The target was a GCN5-related N-acetyltransferase from Pseudomonas.

Target sequence: MFTHRPLEEKDVPLICELPQNADELFYMFPGATYPLTASQLGQALETRHDSTVIEMDGEVVGFANFSQCKFRGRCSLGNVIIAPKARSRGVGRFMITTMMGIAFDKHEATEMVASCYNHNVPGLLFYPRMGFRPFHIEEKRDKRGERVALIHLRLSGIDAEENMQDTQE

Starting antibody Fv, with heavy (HC) and light (LC) chains each numbered sequentially: VH: EVQLVQSGAEVKKPGSSVKVSCKASGGRFSRYTISWVRQAPGQGLEWMGGITLILGTTNYAQKFQGRVTITADESTSTAYMELSSLRSEDTAVYYCARGGRYSIYRLDSWGQGTLVTVSS VL: NFMLTQPHSVSESPGKTVTISCTRSSGGNIGDYLYWYQQRPGSAPTTVIYRYNQRASGVPDRFSGSIDSSSNSASLTISGLKTEDEADYYCQSYDESNQVIVFGGGTKLTVL

Predicted structure:
């Protein structure tokens, strides 16, 4: 059974354990250095909005927030991570639907944006199933200086309504 | 336009339970959030709880935890609120109200209300 | 949980301006996500203001809302008061930690 709630200080160490390697941390928080520390996450949280924890059977298994969130504007999804043991159990859909409630119902956003690096194949396949559509690709460098692409995807309030009706899973 | 039509008035004895229905029309019911709000005679509005169908979650006000159960039947587009162990102070008009599609942050549309009278 | 406190009643003459306050108890900020409902006798409530200052569809522009972070309060202001404005008014917010809706105690507006 999945539940969601706002972030509490006690959750920070648990969230830091969710990324299992440097690649997962890079997808979640590209500015951080593996392993993720409470200091690194705490510093980022000072400028984040609506930090949200997902629990499965009372255990923290997911985390997300917004890097930008404007009333009747854009909400940009960030710091997205799911514990390995919770993957492929519907946690991702539950978490993103929860964040859609914050964006579209609380903030009355016109769109949500997610960003995925090209090597994050699970993310690139997941967001379109939630109704996000690619709209921009940005060149980036990873921590080794190698070229990577950052694919920006967006979900409008109208598209969210239509796609959730069509993709009931 | 979403419309919410509630079941009729009820008279109950203390210690019994009541189950009020709220039938929705318009829009897709699986995309509704439904809240239940009561109002005792001469008193203010009191939120009891709500259901978010797309997440499969329910939330209850602490005052009513253990006595209230909110459910929904998607095949009939109907939400239900059951309040148990009724007392005379539970005499009130009970409203259902539609919130946002994904969350219960606000209440957009209200049913007509159902008077429940608890007397011996 | 926090509480929202409103005056029990306010009254004013037709054509004048009235302000109804809604103050959040300690333990958090009032925030921007505050709603106002109007309830006439015998009727279900209707939305007047959402997100502290946004008029609902069909609501006259003489209704306005504001927020004051320093006093941790919100206000509903009705200018050009009409007898049809006589009703009960409720503010409402959301407790994100407990995921519950919180109503203010309500204010009876009398137009004399």

All structures and binding changes were computed, and none was confirmed by measurement.

Trial 1 made HC I54Y, replacing an isoleucine that lay against target T97 and M164. As a result, much predicted affinity was lost. The complex could not be modelled reliably, so no contacts explained the loss, and the starting Fv remained the working design.

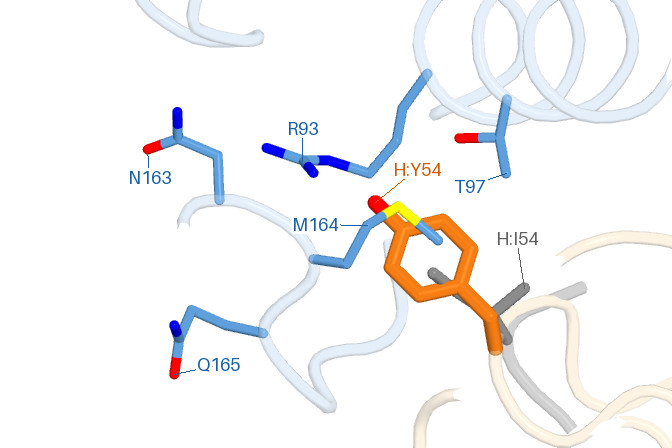
HC I54Y near target T97 and M164, with the old side chain gray, the new one orange and target residues blue. Each close-up shows one of several predicted models, with close polar atoms joined by dashes; the description keeps to bonds found in a majority of the models.

Trial 2 logged HC S103L with LC Q99N. The serine had hydrogen-bonded to target D105, and the glutamine to the backbone of target H4. Predicted affinity improved, and both substitutions were kept. Leucine retained a backbone bond to D105 and added packing against target G101 and I102, while asparagine preserved the H4 bond. Covering this nonpolar helix surface may have outweighed the lost serine bond, though neither substitution was tested alone.

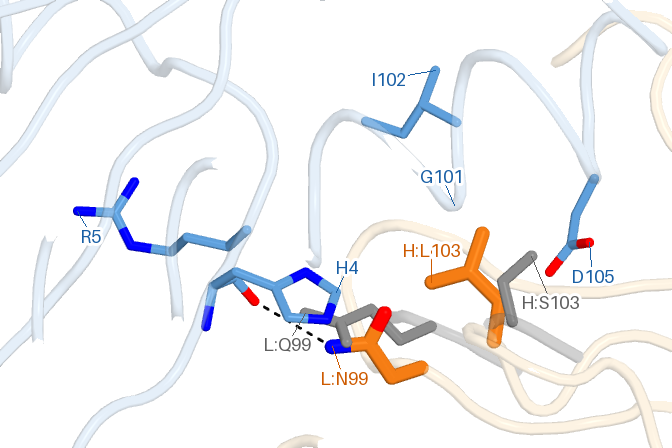
HC S103L and LC Q99N near target H4, G101, I102 and D105.

Trial 3 tried LC Y50Q/N98L. The tyrosine had grazed target E108, and the asparagine had no stable contact. Binding held about steady, per the model, and the pair was not adopted. Neither new residue engaged the target, which probably explained the indifference.

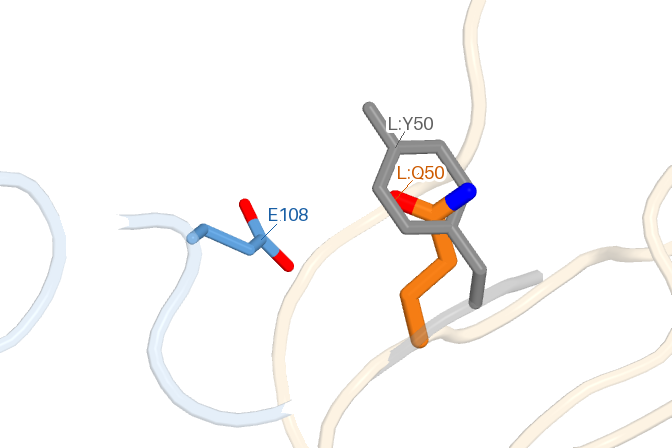
LC Y50Q near target E108.

Trial 4 introduced HC R31G/Y105P. The arginine had rested on target M164 and Q165, while the tyrosine touched target D105 and bonded to its backbone. The predicted verdict for binding was impairment. Neither replacement held a contact. Lost packing or an altered loop shape could have been responsible, since glycine loosens a backbone and proline restricts it.

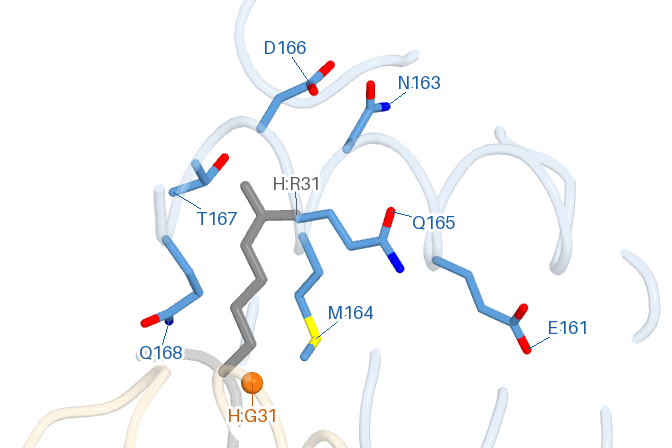
HC R31G near target M164 and Q165.

Trial 5 made HC I54Y/R101K/Y102F/L103T. On the target, the isoleucine had touched T97 and M164, the arginine E161, and the tyrosine and leucine the helix from T97 to D105. This binder was predicted to underperform the working design by a wide margin. No trustworthy structure emerged, leaving the cause unassigned.

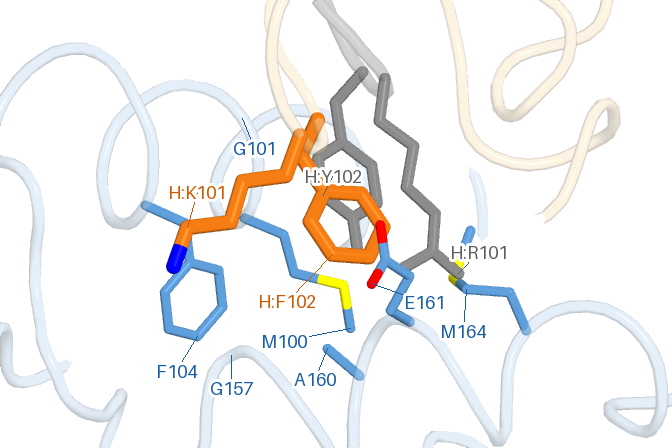
HC R101K/Y102F near target M100, G101 and E161.

Trial 6 combined HC R28K/T57S/Y102F with LC R51D. In that order, the old residues had contacted target Q165, F94, the helix around G101, and F71. The result was a large loss of computed affinity. Without a dependable model of the complex, the LC charge reversal could not be weighed against the three conservative substitutions.

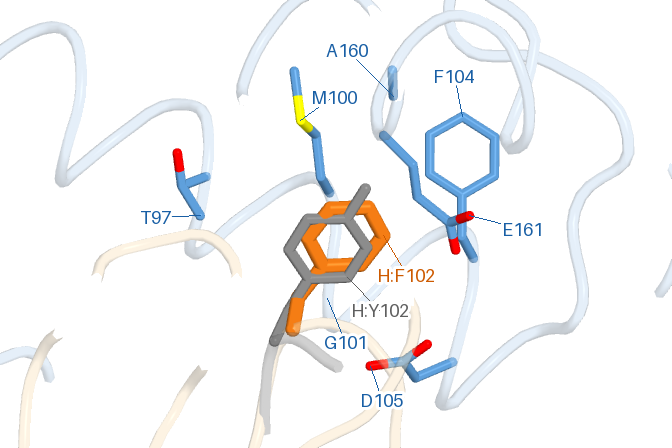
HC Y102F near target T97, M100, G101 and D105.

Trial 7 logged HC R31H, at the arginine lying against target M164 and Q165. Predicted affinity improved, and histidine entered the working design. It packed against M164 and hydrogen-bonded to that residue's backbone. A compact polar ring may have suited this site better than a long, flexible side chain.

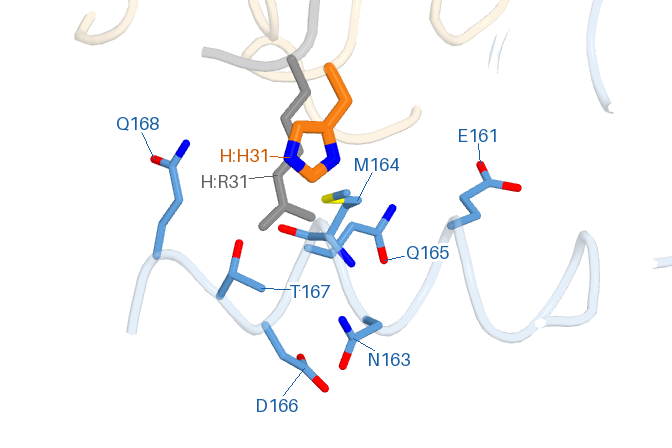
HC R31H near target M164 and Q165.

Trial 8 tried HC Y102F/Y105V/R106S with LC R51Y. HC Y102 had covered target M100, G101 and F104, HC Y105 had touched target D105 and K106, and HC R106 had bonded to the D105 backbone. LC R51 had met target F71 and H107. Binding dropped sharply, per the model. Phenylalanine preserved the helix packing, but valine kept only K106, serine lost contact, and the new LC tyrosine kept F71 without the H107 hydrogen bond. A thinner network around target D105 to H107 was a plausible cause.

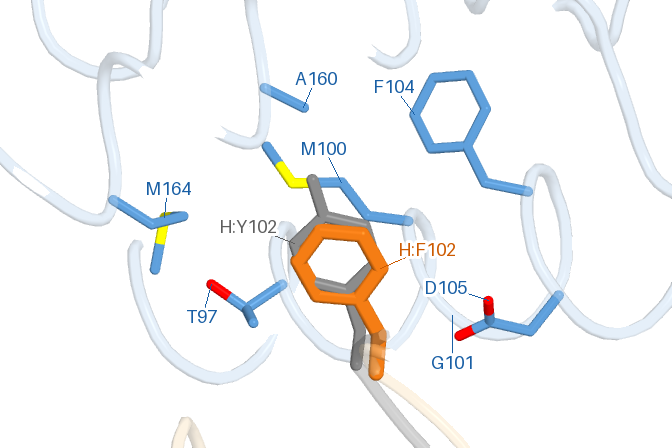
HC Y102F near target M100, G101, F104 and D105.

Trial 9 introduced HC L103S with LC N99Q. The leucine had sat against target T98, G101 and I102, and the asparagine had bonded to the target H4 backbone. The computed verdict was impaired binding. Serine regained its side-chain bond to target D105 but gave up the packing, while glutamine kept the H4 bond. This again suggested that nonpolar coverage mattered at HC 103.

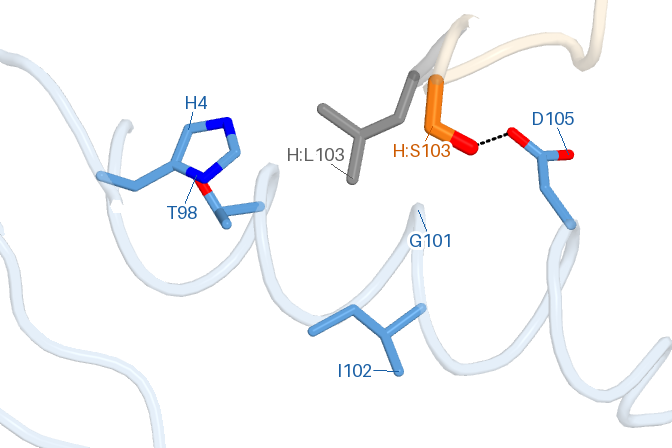
HC L103S near target T98, G101, I102 and D105.

Trial 10 made HC I54Y in the updated working design, where isoleucine still touched target T97 and M164. The variant was predicted to underperform that design. Tyrosine lay against target R93 and T97 and left M164, while HC Y102 lost target F104. In this setting, the larger ring may have settled at the expense of useful hydrophobic contacts.

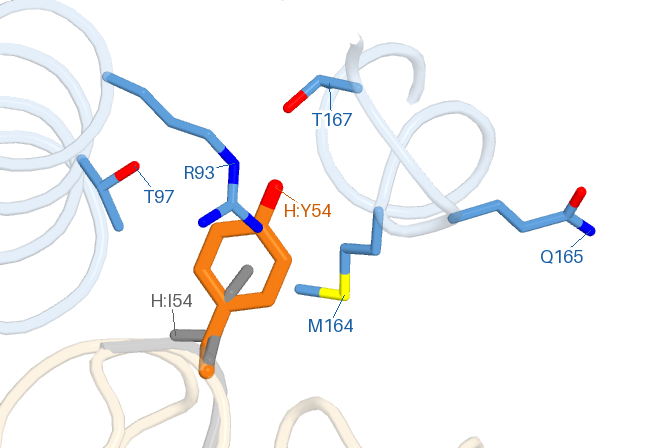
HC I54Y near target R93, T97 and M164.

Trial 11 combined HC R28N/I54M/Y105R with LC N99Q. On the target, the arginine had bonded to the M164 and Q165 backbones, the isoleucine had touched T97 and M164, the tyrosine D105 and K106, and the asparagine H4. As a result of these substitutions, much predicted affinity was lost. HC N28 made no lasting contact, HC M54 kept only T97, and HC R105 sat close to target K106, although LC Q99 held the H4 bond. Both repulsion between positive charges and the loss of M164 may have contributed.

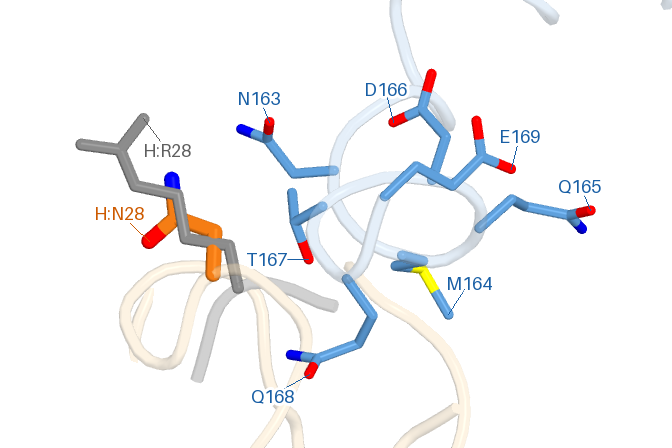
HC R28N near target M164 and Q165.

Trial 12 logged LC Q54E/N99Q, at residues that had contacted target F71 and the target H4 backbone, respectively. Predicted affinity was roughly maintained, and the working design stood. Glutamate exchanged F71 for a salt bridge with target R72, perhaps an even trade, and glutamine still bonded to H4. The apparent tolerance at LC 99 pointed to HC 103 as the likelier driver of trials 2 and 9.

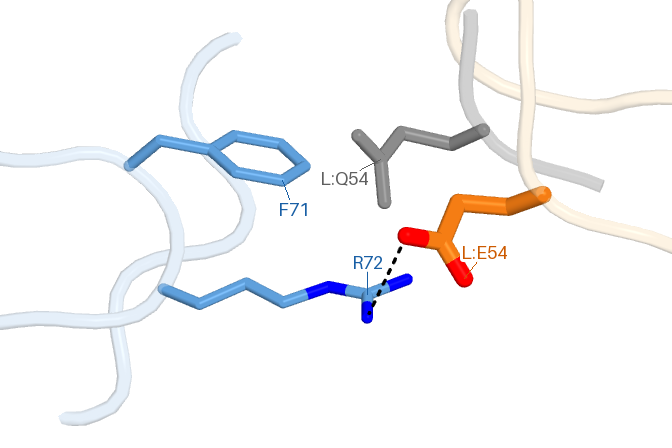
LC Q54E near target F71 and R72.

Trial 13 tried HC S30Q with LC Y50Q, where the old residues had only brushed target Q168 and E108, respectively. Binding rose, per the model, and both were carried forward. Neither glutamine made a stable contact. Elsewhere, HC H31 gained target E161, LC R51 bonded to the target K106 backbone, and LC Q54 lost target F71. The benefit seemed indirect, and the contacts did not clearly explain it.

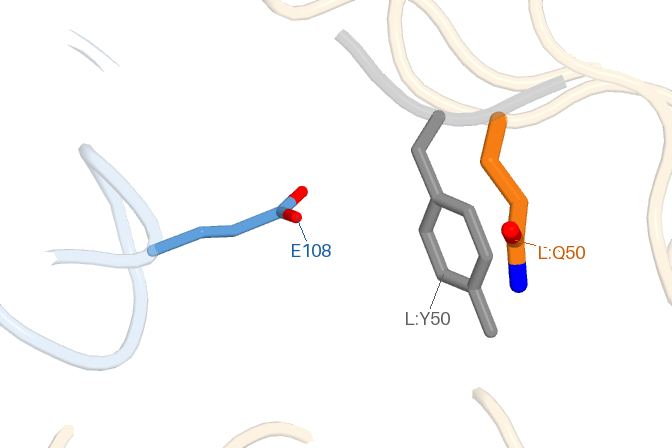
LC Y50Q near target E108.

Trial 14 introduced HC Q30S/H31R/I54Y/Y102F. The glutamine had no steady partner, while the histidine had touched target E161, the isoleucine T97 and M164, and the tyrosine M100, G101, F104 and D105. The predicted verdict for binding was severe impairment. On the target, serine skimmed Q165, arginine engaged E161 and E162, the new tyrosine kept only M164, and phenylalanine retained most helix contacts. These modest shifts did not account for so large a drop.

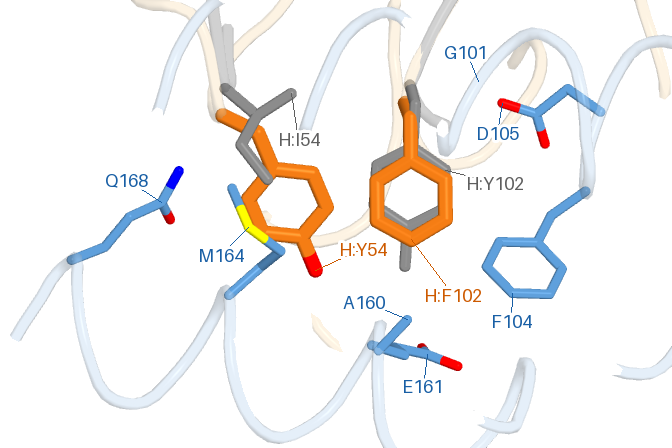
HC I54Y/Y102F near target G101, F104, D105 and M164.

Trial 15 made HC Y102F/L103S. The tyrosine had covered target M100, G101, F104 and D105, and the leucine target H4, G101 and I102. This binder was predicted to fall short of the working design. Both backbone bonds to D105 survived, but phenylalanine lost F104 and serine lost all of the leucine's packing. Given trial 9, the serine might have sufficed to cause the decline.

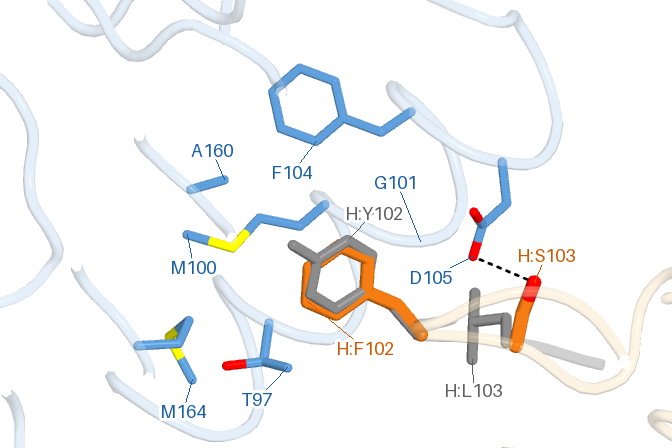
HC Y102F/L103S near target M100, G101, F104 and D105.

Trial 16 combined HC H31R/L53R/I54Y with LC S97M. The histidine had touched target E161, the leucine nothing consistently, and the isoleucine target T97 and M164, while the serine had just reached target R5 and P6. As a result, predicted affinity was gained, and all four substitutions joined the working design. Methionine lay along target R5, P6 and E8, tyrosine kept M164, and the arginines made little or no contact. The methionine's longer reach was a plausible source of the gain, especially as HC I54Y alone had fared poorly, but it was not isolated.

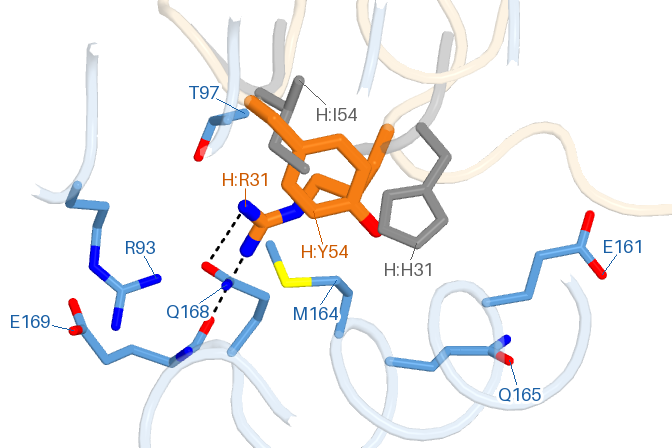
HC H31R/I54Y near target T97, E161, M164 and Q168.

Trial 17 logged HC Y54F/R101K. The tyrosine had rested on target M164, and the arginine had bonded to target D105 and E161. Predicted affinity was about maintained, and the pair was not kept. Phenylalanine moved to target Q165, while lysine reproduced the arginine's contacts, suggesting that either long, basic side chain could serve.

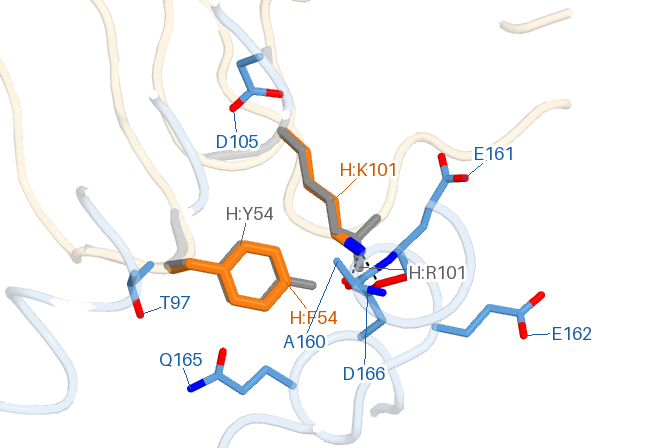
HC Y54F/R101K near target D105, E161 and Q165.

The best design came from trial 16 and was predicted to bind far better than the start, with a confidently modelled interface. It carried HC S30Q/L53R/I54Y/S103L and LC Y50Q/S97M/Q99N.

Final sequence: VH: EVQLVQSGAEVKKPGSSVKVSCKASGGRFQRYTISWVRQAPGQGLEWMGGITRYLGTTNYAQKFQGRVTITADESTSTAYMELSSLRSEDTAVYYCARGGRYLIYRLDSWGQGTLVTVSS VL: NFMLTQPHSVSESPGKTVTISCTRSSGGNIGDYLYWYQQRPGSAPTTVIQRYNQRASGVPDRFSGSIDSSSNSASLTISGLKTEDEADYYCQSYDEMNNVIVFGGGTKLTVL

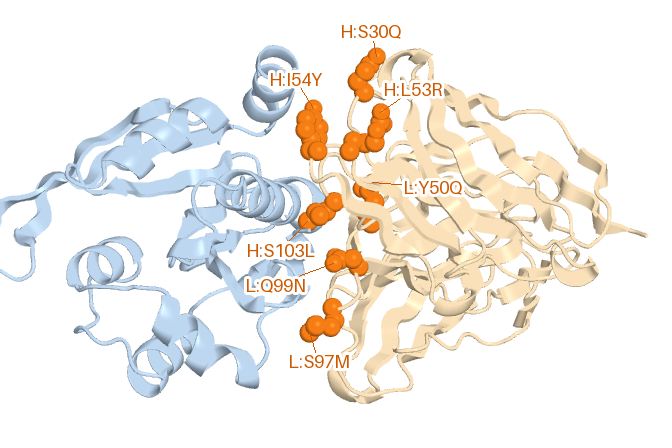
The final complex, with the target pale blue, the binder pale orange and side chains that differ from the start as orange spheres.

Overall, the predictions favored an interface centered on HC 101 to 103, whose backbones bonded to target D105. They supported a long basic residue at HC 101, tyrosine at HC 102 against target M100 and G101, and nonpolar leucine at HC 103 over target G101 and I102. Around this core, HC L55 and T57 covered target F94, and HC Y105 and R106 held target D105. LC R51 met target F71 and H107, LC E96 paired with target K106, LC M97 covered the target loop around P6, and either amide at LC 99 bonded to target H4.

The predictions argued against serine at HC 103 and against tyrosine as a lone substitution at HC 54, although aromatic residues were accommodated there in the final background. Every set that replaced HC R28, Y102 or Y105, or LC R51, also lowered predicted binding, so those residues looked safest left in place, though none was tested singly.